# Mutating a nanobody against a bacterial DUF433 protein

The target was a DUF433 domain-containing protein from bacteria.

Target sequence, possibly a single domain of the protein: MFQPTQYNLIQKTPGVCGGNARIRDTRIPVWTLVSFRQQGVSEQELLENYPGLNQQDLTAAWSYYAQHSAEIDQIIADDN

Starting nanobody (VHH), numbered sequentially along the chain: QVQLQESGGGLVQAGGSLRLSCAASGTFYRIYVMGWYRQAPGKERELVASITRHGNTYYADSVKGRFTISRDNAKNTVYLQMNSLKPEDTAVYYCAVEAYLDPNSPGFDEYWGQGTQVTVSS

The predicted pose of the binder on its target:
């Protein structure tokens, strides 16, 4: 039995979210989640305010950021 | 919330040019991505070009070198300059945007125009 890959939880699609890494098939990019965490928004607040997100989604976003921090940091800086 | 109005479509001979425009209006905090899709009869809608608020662009391979997307953030308007047009570019062209209404939302909502016809005769 094959395990879901990181691709299933984080994907890039041309034209969607500017081609940036996003959660599953949503229009929630990793960079916005990272930006909110840097501003002090808790995981609990994210989950309570955005019921389409779950803990696996957030864990995948943080794992992606840890491996691609320069990419995500640049996107955050550019979209201010 | 966001309304999109396309213009600039029409009939043109092969080798000709057209410039499409799409103006966004309504209530929103920020428009992140603006883009153009097209749908020819009997075909699925396809992304033609997109541009982020900082000018990062994407083009479908079929239009690279012939089409140029640009945007004017002050007017919330996106443009598609279409040069060296071919009969296979004939389609309804749809403006689409990703916008967020609330700066505290992590995600975007997608909005679509009603489309403008481009017909390229051989």
């Amino acid at each position: 039995m094959f395990q879901p890959t990181q691709y299933n939880l984080i994907q890039k699609t041309p034209g969607v979210c500017g081609g940036n890494a996003r959660i599953r098939d949503t229009r929630i990019p990793v960079w916005t989640l990272v930006s909110f965490r840097q501003q002090g928004v808790s995981e609990q607040e994210l989950l309570e305010n955005y019921p389409g997100l779950n803990q696996q989604d957030l864990t995948a976003a943080w794992s992606y950021y840890a491996q691609h921090s320069a990419e995500i940091d640049q996107i955050i800086a550019d979209d201010n | 919330q966001v309304q999109l109005q396309e213009s600039g479509g029409g009939l043109v001979q092969a080798g000709g040019s057209l410039r499409l425009s799409c103006a966004a209006s309504g209530t929103f905090y920020r428009i992140y991505v603006m883009g153009w899709y097209r749908q020819a009869p009997g075909k699925e809608r396809e992304l033609v070009a997109s541009i982020t608020r900082h000018g990062n662009t994407y083009y479908a391979d079929s239009v690279k070198g012939r089409f140029t997307i640009s945007r004017d953030n002050a007017k919330n308007t996106v443009y598609l300059q279409m040069n060296s047009l071919k009969p296979e570019d004939t389609a309804v062209y749809y403006c689409a945007v990703e916008a967020y209404l609330d700066p505290n939302s992590p995600g975007f909502d997608e909005y679509w125009g009603q489309g403008t016809q481009v017909t390229v005769s051989s």

All structures and binding outcomes described here were predicted by computation, and none was measured.

## Round 1: P106Y

In the starting nanobody, which served as the first working design, CDR3 residue P106 rested against the target's I28, L33, F36 and Y50, and its backbone hydrogen-bonded to T32. P106Y put a large aromatic residue there.

In predicted binding, the P106Y variant was severely impaired. It could not be placed reliably on the target, perhaps because this hydrophobic pocket had too little room for tyrosine. The proline stayed.

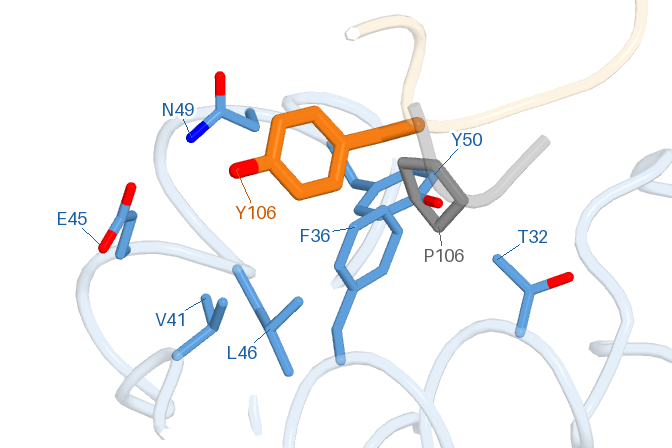
P106Y, with the old side chain in gray, the new one in orange and target residues including T32, F36, L46 and Y50 in blue. These views use one predicted model apiece and draw its polar contacts as dashes; the text follows the consensus of the predictions, so the two can differ.

## Round 2: R30K

R30K exchanged one positive side chain for another in CDR1, where the arginine only grazed the target's D79.

With R30K, computed binding came out about equal to that of the working design. Lysine made the same glancing contact, suggesting that the shape of the charged group mattered little here. The mutation was not kept.

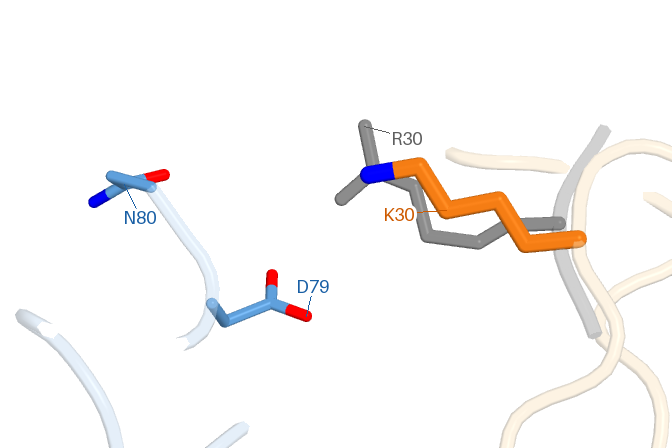
R30K beside target residues D79 and N80.

## Round 3: E98R

E98R reversed a charge in CDR3. The glutamate lay against the target's V16 and R27, formed a salt bridge with that arginine and hydrogen-bonded to the backbone of C17.

Under E98R, the interface was predicted to become far weaker, and no dependable binding arrangement emerged. A longer, positive side chain probably turned attraction to R27 into repulsion and forfeited the hydrogen bond as well. E98 was retained.

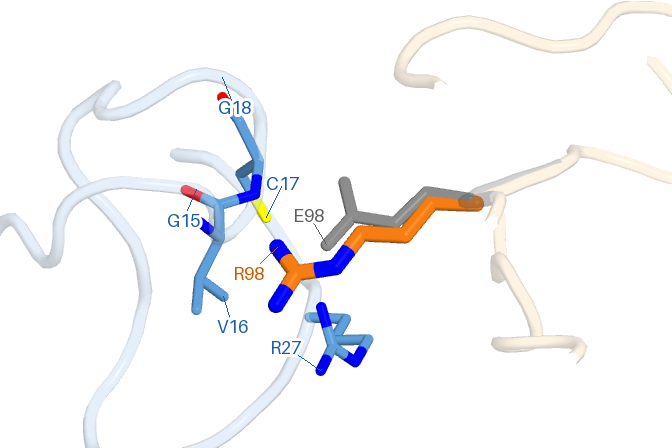
E98R overlaid on the earlier design's pose, near target residues V16, C17 and R27.

## Round 4: Y100F

Y100F removed the hydroxyl from a CDR3 tyrosine that had no consistent contact with the target.

Carrying Y100F, the binder was expected to attach with about equal firmness. Phenylalanine settled against the target's W31 and T32, but the new contact brought no clear benefit in this design, so the tyrosine remained.

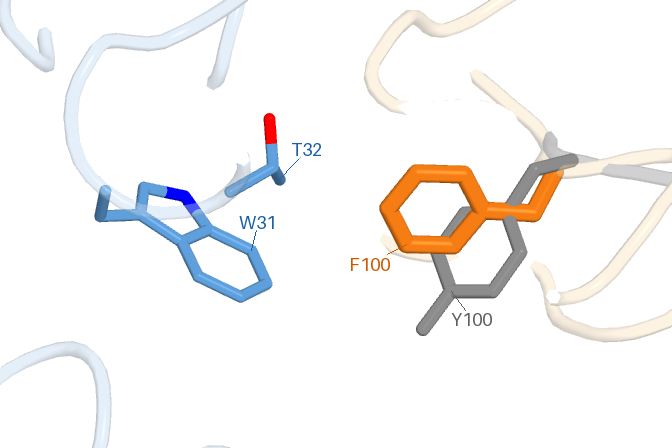
Y100F next to target residues W31 and T32.

## Round 5: F108D

F108D replaced an aromatic ring in CDR3 with a short acid. The phenylalanine leaned on the target's C17 and P29, while its backbone hydrogen-bonded to that of R27.

The predicted effect on binding, judged against the working design, was a large reduction. The variant found no well-defined position on the target. Aspartate likely removed useful nonpolar contact and introduced a charge that was costly to shield from water. It was discarded.

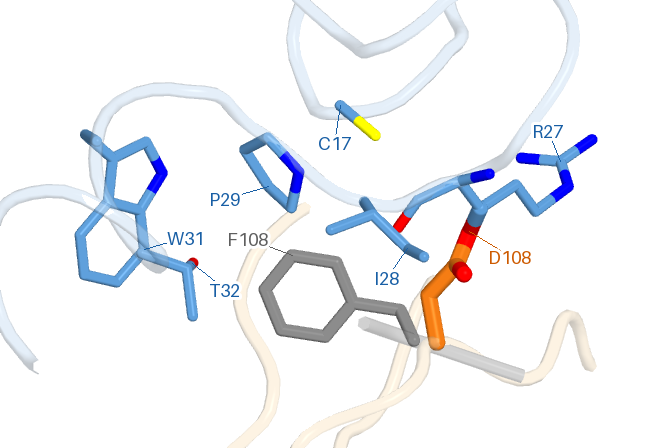
F108D among target residues including C17, R27 and P29.

## Round 6: P106M

P106M placed a long, flexible, nonpolar side chain where the CDR3 proline met the target's I28, L33, F36 and Y50.

What followed for modelled binding was impairment, and the geometry of the complex became uncertain. Methionine matched the pocket's oily character, so this result, like that for tyrosine, pointed to a limit on size or shape. The working design kept P106.

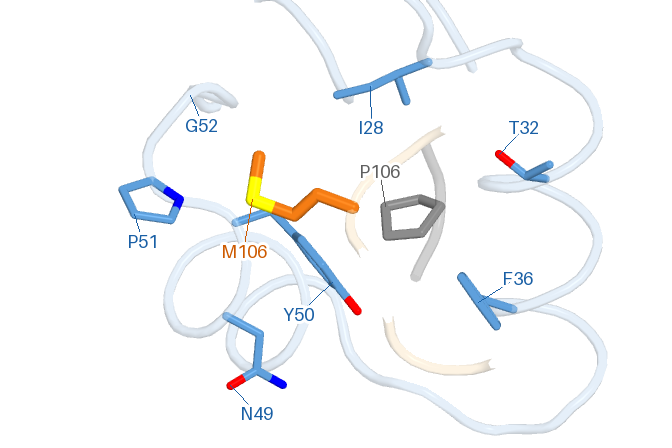
P106M superimposed on the earlier design's pose, with target residues including I28, T32, F36 and Y50.

## Round 7: Y32P

Y32P substituted proline for a CDR1 tyrosine that touched the target's C17 and W31 and hydrogen-bonded to N20.

Binding-wise, the Y32P variant was predicted to be greatly impaired, and it yielded no trustworthy model of the complex. Proline could supply neither the aromatic surface nor the hydroxyl, and its constrained backbone may also have distorted the loop. The mutation was dropped.

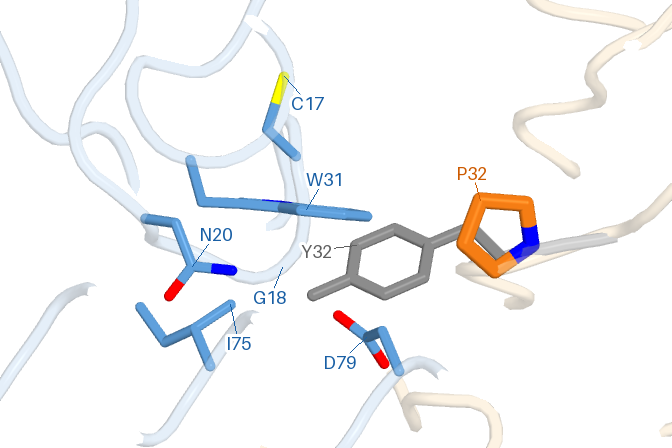
Y32P laid over the earlier design's pose, near target residues C17, N20 and W31.

## Round 8: H54M

H54M altered CDR2, where the histidine sat against the target's D78 and D79 and hydrogen-bonded to the D78 backbone.

With H54M, predicted binding came out roughly level with the working design. Methionine kept only the packing against D78. The lost interactions apparently contributed little, as often happens when water can take over a hydrogen bond. H54 stayed in place.

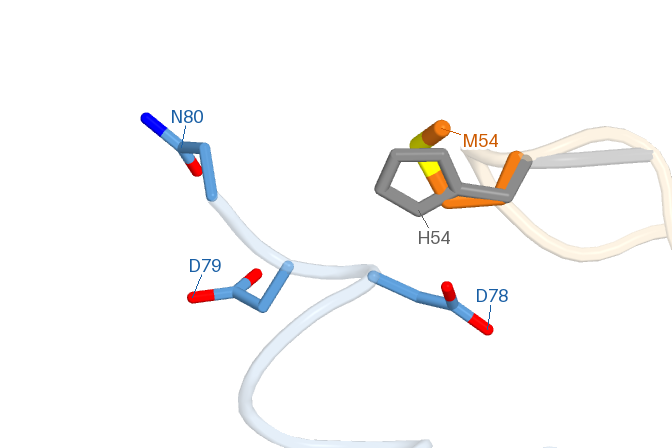
H54M alongside target residues D78, D79 and N80.

## Round 9: G107D

G107D added an acidic side chain to a CDR3 glycine that lightly brushed the target's R27 and I28.

Under G107D, the modelled interface became weaker, and the binder's placement was unreliable. The contacts did not explain why, since a nearby arginine might have welcomed an acid. Possibly aspartate, with its charge held close to the backbone, suited this stretch of loop poorly. Glycine was retained.

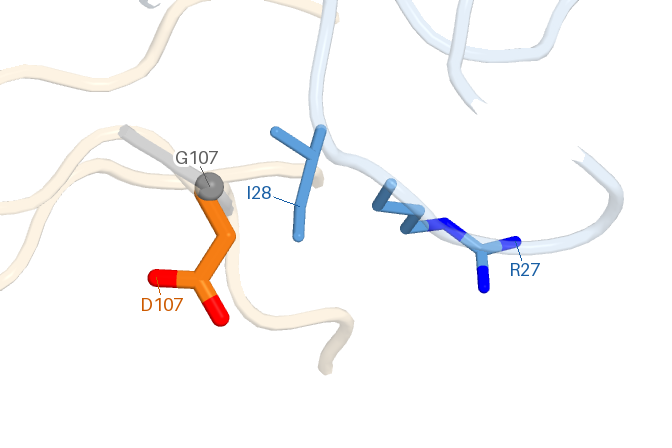
G107D beside target residues R27 and I28.

## Round 10: P106A

P106A trimmed the CDR3 proline, nestled among the target's I28, L33, F36 and Y50, to a methyl side chain.

Carrying P106A, the binder was predicted to hold on about as firmly as before. Alanine lost I28 and L33 but still touched F36 and Y50, and its backbone hydrogen-bonded to Y50 as well as T32. The proline ring thus seemed dispensable, though without a gain the mutation was not adopted.

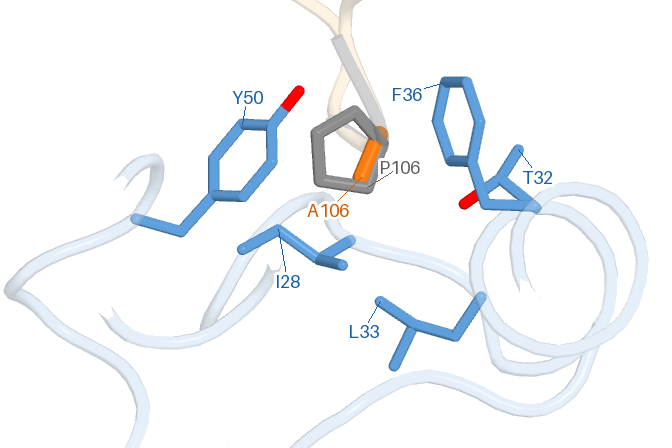
P106A amid target residues I28, T32, L33, F36 and Y50.

## Round 11: R53N

R53N swapped a CDR2 arginine, in only marginal contact with the target's D79, for a shorter, uncharged residue.

The computed effect on binding, relative to the working design, was neutral. Asparagine skimmed D79 just as lightly, which suggested that the arginine's charge had added little despite the neighboring acid. The working design did not change.

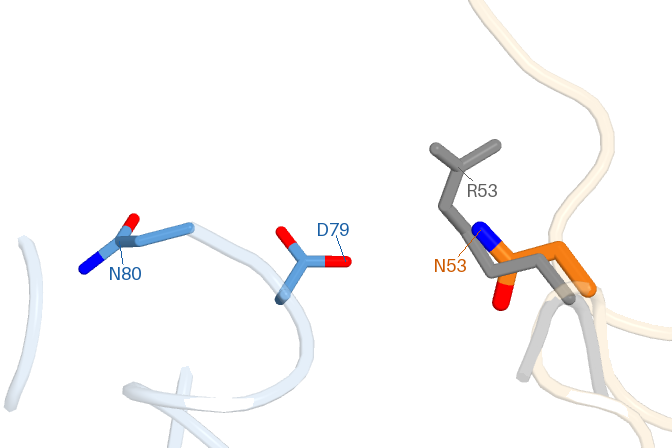
R53N near target residues D79 and N80.

## Round 12: P106Q

P106Q introduced a long, polar side chain where the CDR3 proline contacted the target's I28, L33, F36 and Y50.

What followed was a severe loss of predicted binding, with no convincing placement on the target. Glutamine resembled methionine in length but ended in an amide, so it may have combined crowding with the cost of burying a polar group. It was rejected.

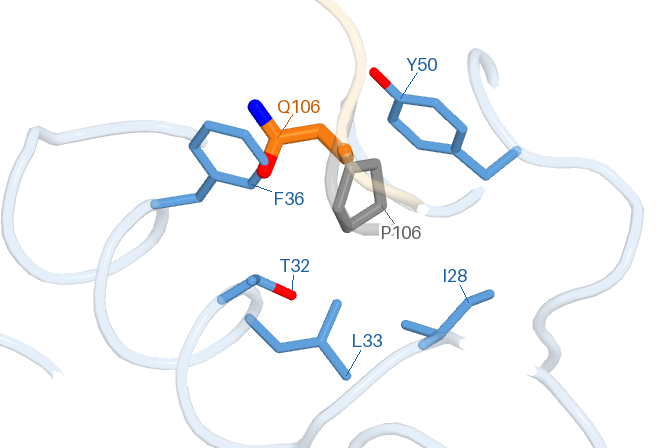
P106Q overlaid on the earlier design's pose, with target residues I28, T32, L33, F36 and Y50.

## Round 13: F108L

F108L put a smaller hydrophobic residue in place of the CDR3 phenylalanine, which lay on the target's C17 and P29 and shared a backbone hydrogen bond with R27.

In modelled binding, the F108L variant was improved, and it became the working design. Leucine kept the C17 contact and the backbone bond but gave up P29. Nearby, the binder's Y100 gained a hydrogen bond to the target's T32, while the backbone of binder residue P106 lost its own to that threonine. The smaller side chain may have let CDR3 settle more comfortably.

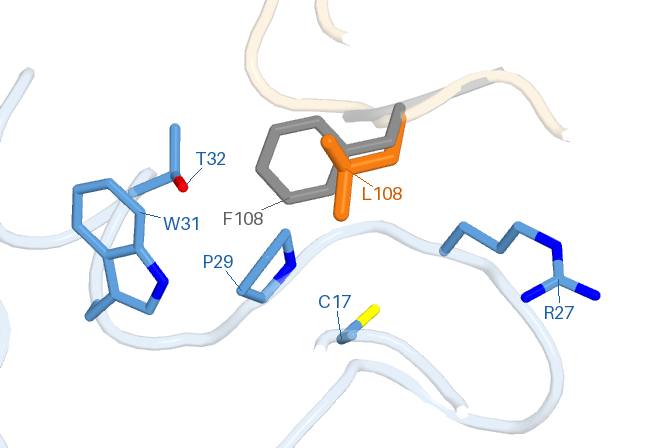
F108L with target residues C17, R27, P29, W31 and T32.

## Round 14: Y100F

Y100F was now made in the design carrying F108L. Here the CDR3 tyrosine rested on the target's W31 and hydrogen-bonded to T32.

With Y100F, predicted binding came out far stronger than for the working design, and the mutation was carried forward. Phenylalanine lay against both W31 and T32, and the binder's P106 recovered its backbone hydrogen bond to T32. Removing the hydroxyl plausibly ended a competition for that threonine. The same mutation had been neutral in round 4, so its value depended on the residue at position 108.

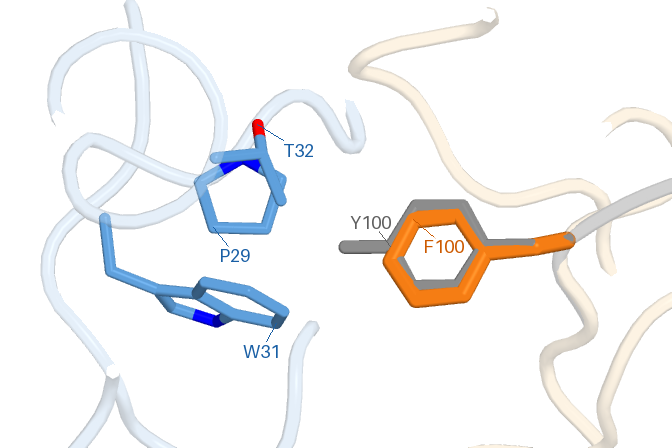
Y100F beside target residues P29, W31 and T32.

## Round 15: L108A

L108A shortened the CDR3 leucine, which touched the target's C17 and bonded backbone to backbone with R27.

Under L108A, the interface was computed to become much weaker. Alanine preserved the hydrogen bond but no longer reached C17. The backbone interaction alone therefore seemed insufficient without some nonpolar bulk to fill the site. Leucine stayed.

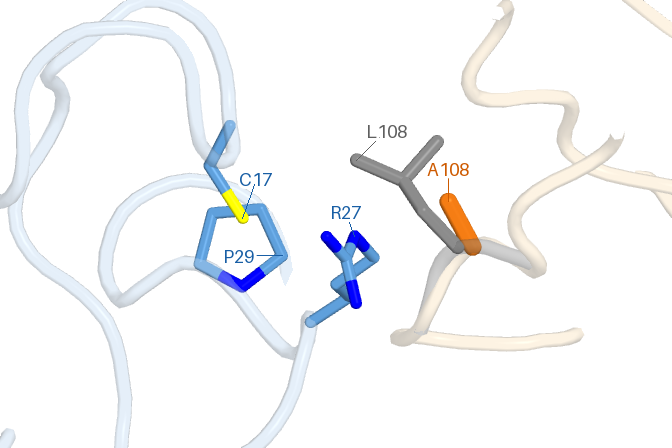
L108A next to target residues C17, R27 and P29.

## Round 16: N104F

N104F installed an aromatic ring at a CDR3 position that engaged the target through a backbone hydrogen bond to Y50.

Carrying N104F, the binder was expected to attach with much the same firmness. The backbone bond persisted and the ring found no lasting partner, which probably explained why the side chain made so little difference. N104 was kept.

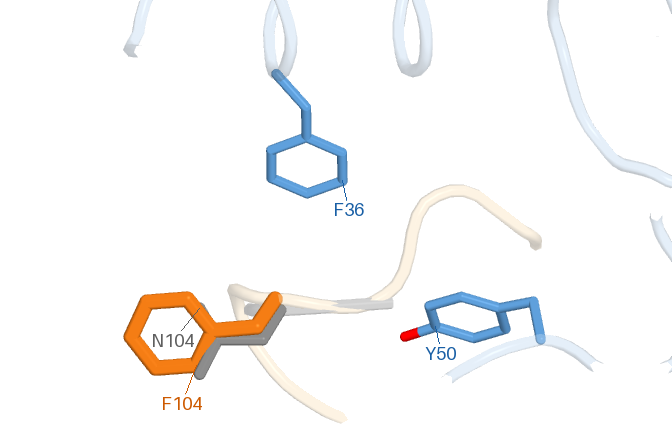
N104F near target residues F36 and Y50.

## Round 17: P106S

P106S brought a small, polar residue to the site where the CDR3 proline lay against the target's I28, L33, F36 and Y50.

Judged against the working design, the effect was a reduction in predicted binding. Serine made the same contacts as alanine had, touching F36 and Y50 and forming backbone hydrogen bonds to T32 and Y50. Its hydroxyl may have been unwelcome in the nonpolar pocket, although alanine had been tested in an earlier design, making the comparison imperfect. Serine was set aside.

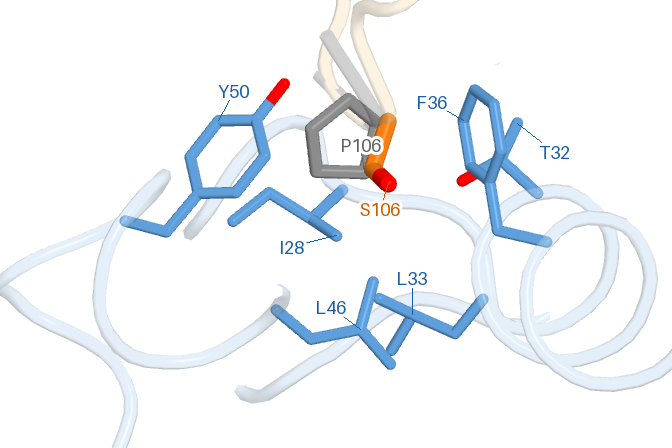
P106S among target residues including I28, T32, L33, F36 and Y50.

## Round 18: G107E

G107E placed glutamate at the CDR3 glycine that made only faint contact with the target's R27 and I28.

What followed for computed binding was no net effect. Glutamate lay along both residues, perhaps gaining just enough to offset the loss of glycine's flexibility. Although the surrounding design had changed, this argued against charge alone as the cause of aspartate's result in round 9. G107 remained.

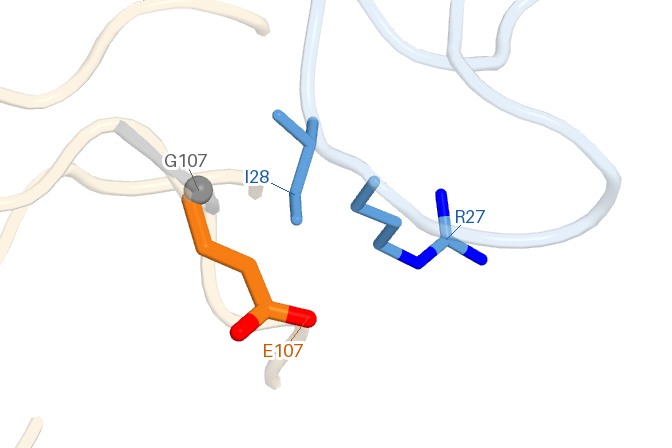
G107E alongside target residues R27 and I28.

## Round 19: P106V

P106V exchanged the CDR3 proline for a compact, branched residue. Proline still contacted the target's I28, L33, F36 and Y50, with its backbone hydrogen-bonded to T32.

Binding-wise, the P106V variant was predicted to be improved, and it became the working design. Valine had exactly the same partners, so the contacts alone did not account for the gain. Its branched, nonpolar side chain may have filled the pocket more snugly without overcrowding it.

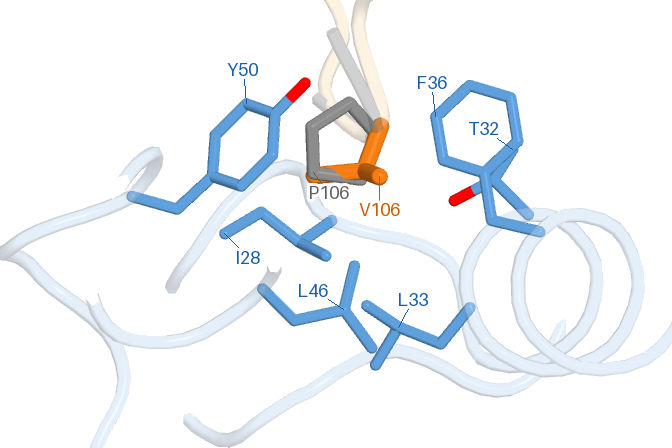
P106V amid target residues I28, T32, L33, F36, L46 and Y50.

## The final design

The best design overall was Y100F+P106V+L108 in composition at the mutated sites, reached through Y100F+P106V+F108L, all in CDR3. Its predicted binding was far better than that of the starting nanobody, and its interface was modelled with confidence.

Final sequence: QVQLQESGGGLVQAGGSLRLSCAASGTFYRIYVMGWYRQAPGKERELVASITRHGNTYYADSVKGRFTISRDNAKNTVYLQMNSLKPEDTAVYYCAVEAFLDPNSVGLDEYWGQGTQVTVSS

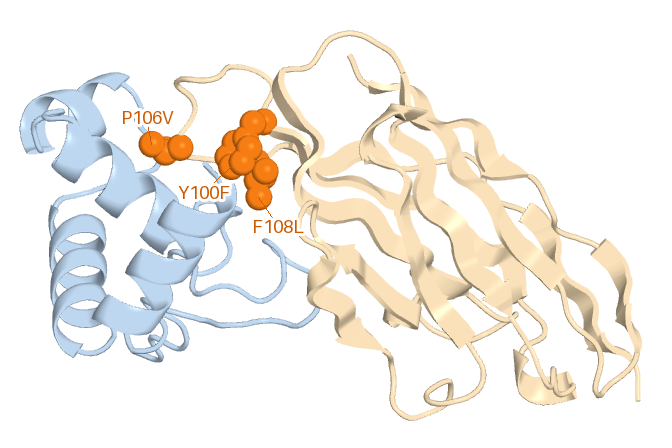
The whole final complex, with the target in pale blue, the binder in pale orange and the side chains that differ from the start as orange spheres.

## What this target wanted from a binder

The predictions favored a CDR3 with nonpolar side chains of well-matched size. Binder position 106 did best with valine in the pocket formed by the target's I28, L33, F36 and Y50, while proline and alanine were acceptable. Position 108 preferred leucine against the target's C17. With that leucine present, position 100 strongly preferred phenylalanine to tyrosine against the target's W31 and T32.

The predictions also supported keeping the binder's acidic E98 opposite the target's R27, and its aromatic Y32 beside the target's N20 and W31, though each faced only one drastic substitution. In the final model, binder residues E110 and R30 formed salt bridges with the target's R27 and D79, respectively, and the binder's V33 touched the target's C17 while its L47 and Y58 touched P14. Of those binder residues, only R30 was ever mutated. The substitutions tried at positions 30, 53, 54 and 104 made little difference.

The choices the predictions disfavored were long, bulky or polar residues at 106, an acidic or very small residue at 108, a positive charge at 98, proline at 32 and aspartate at 107.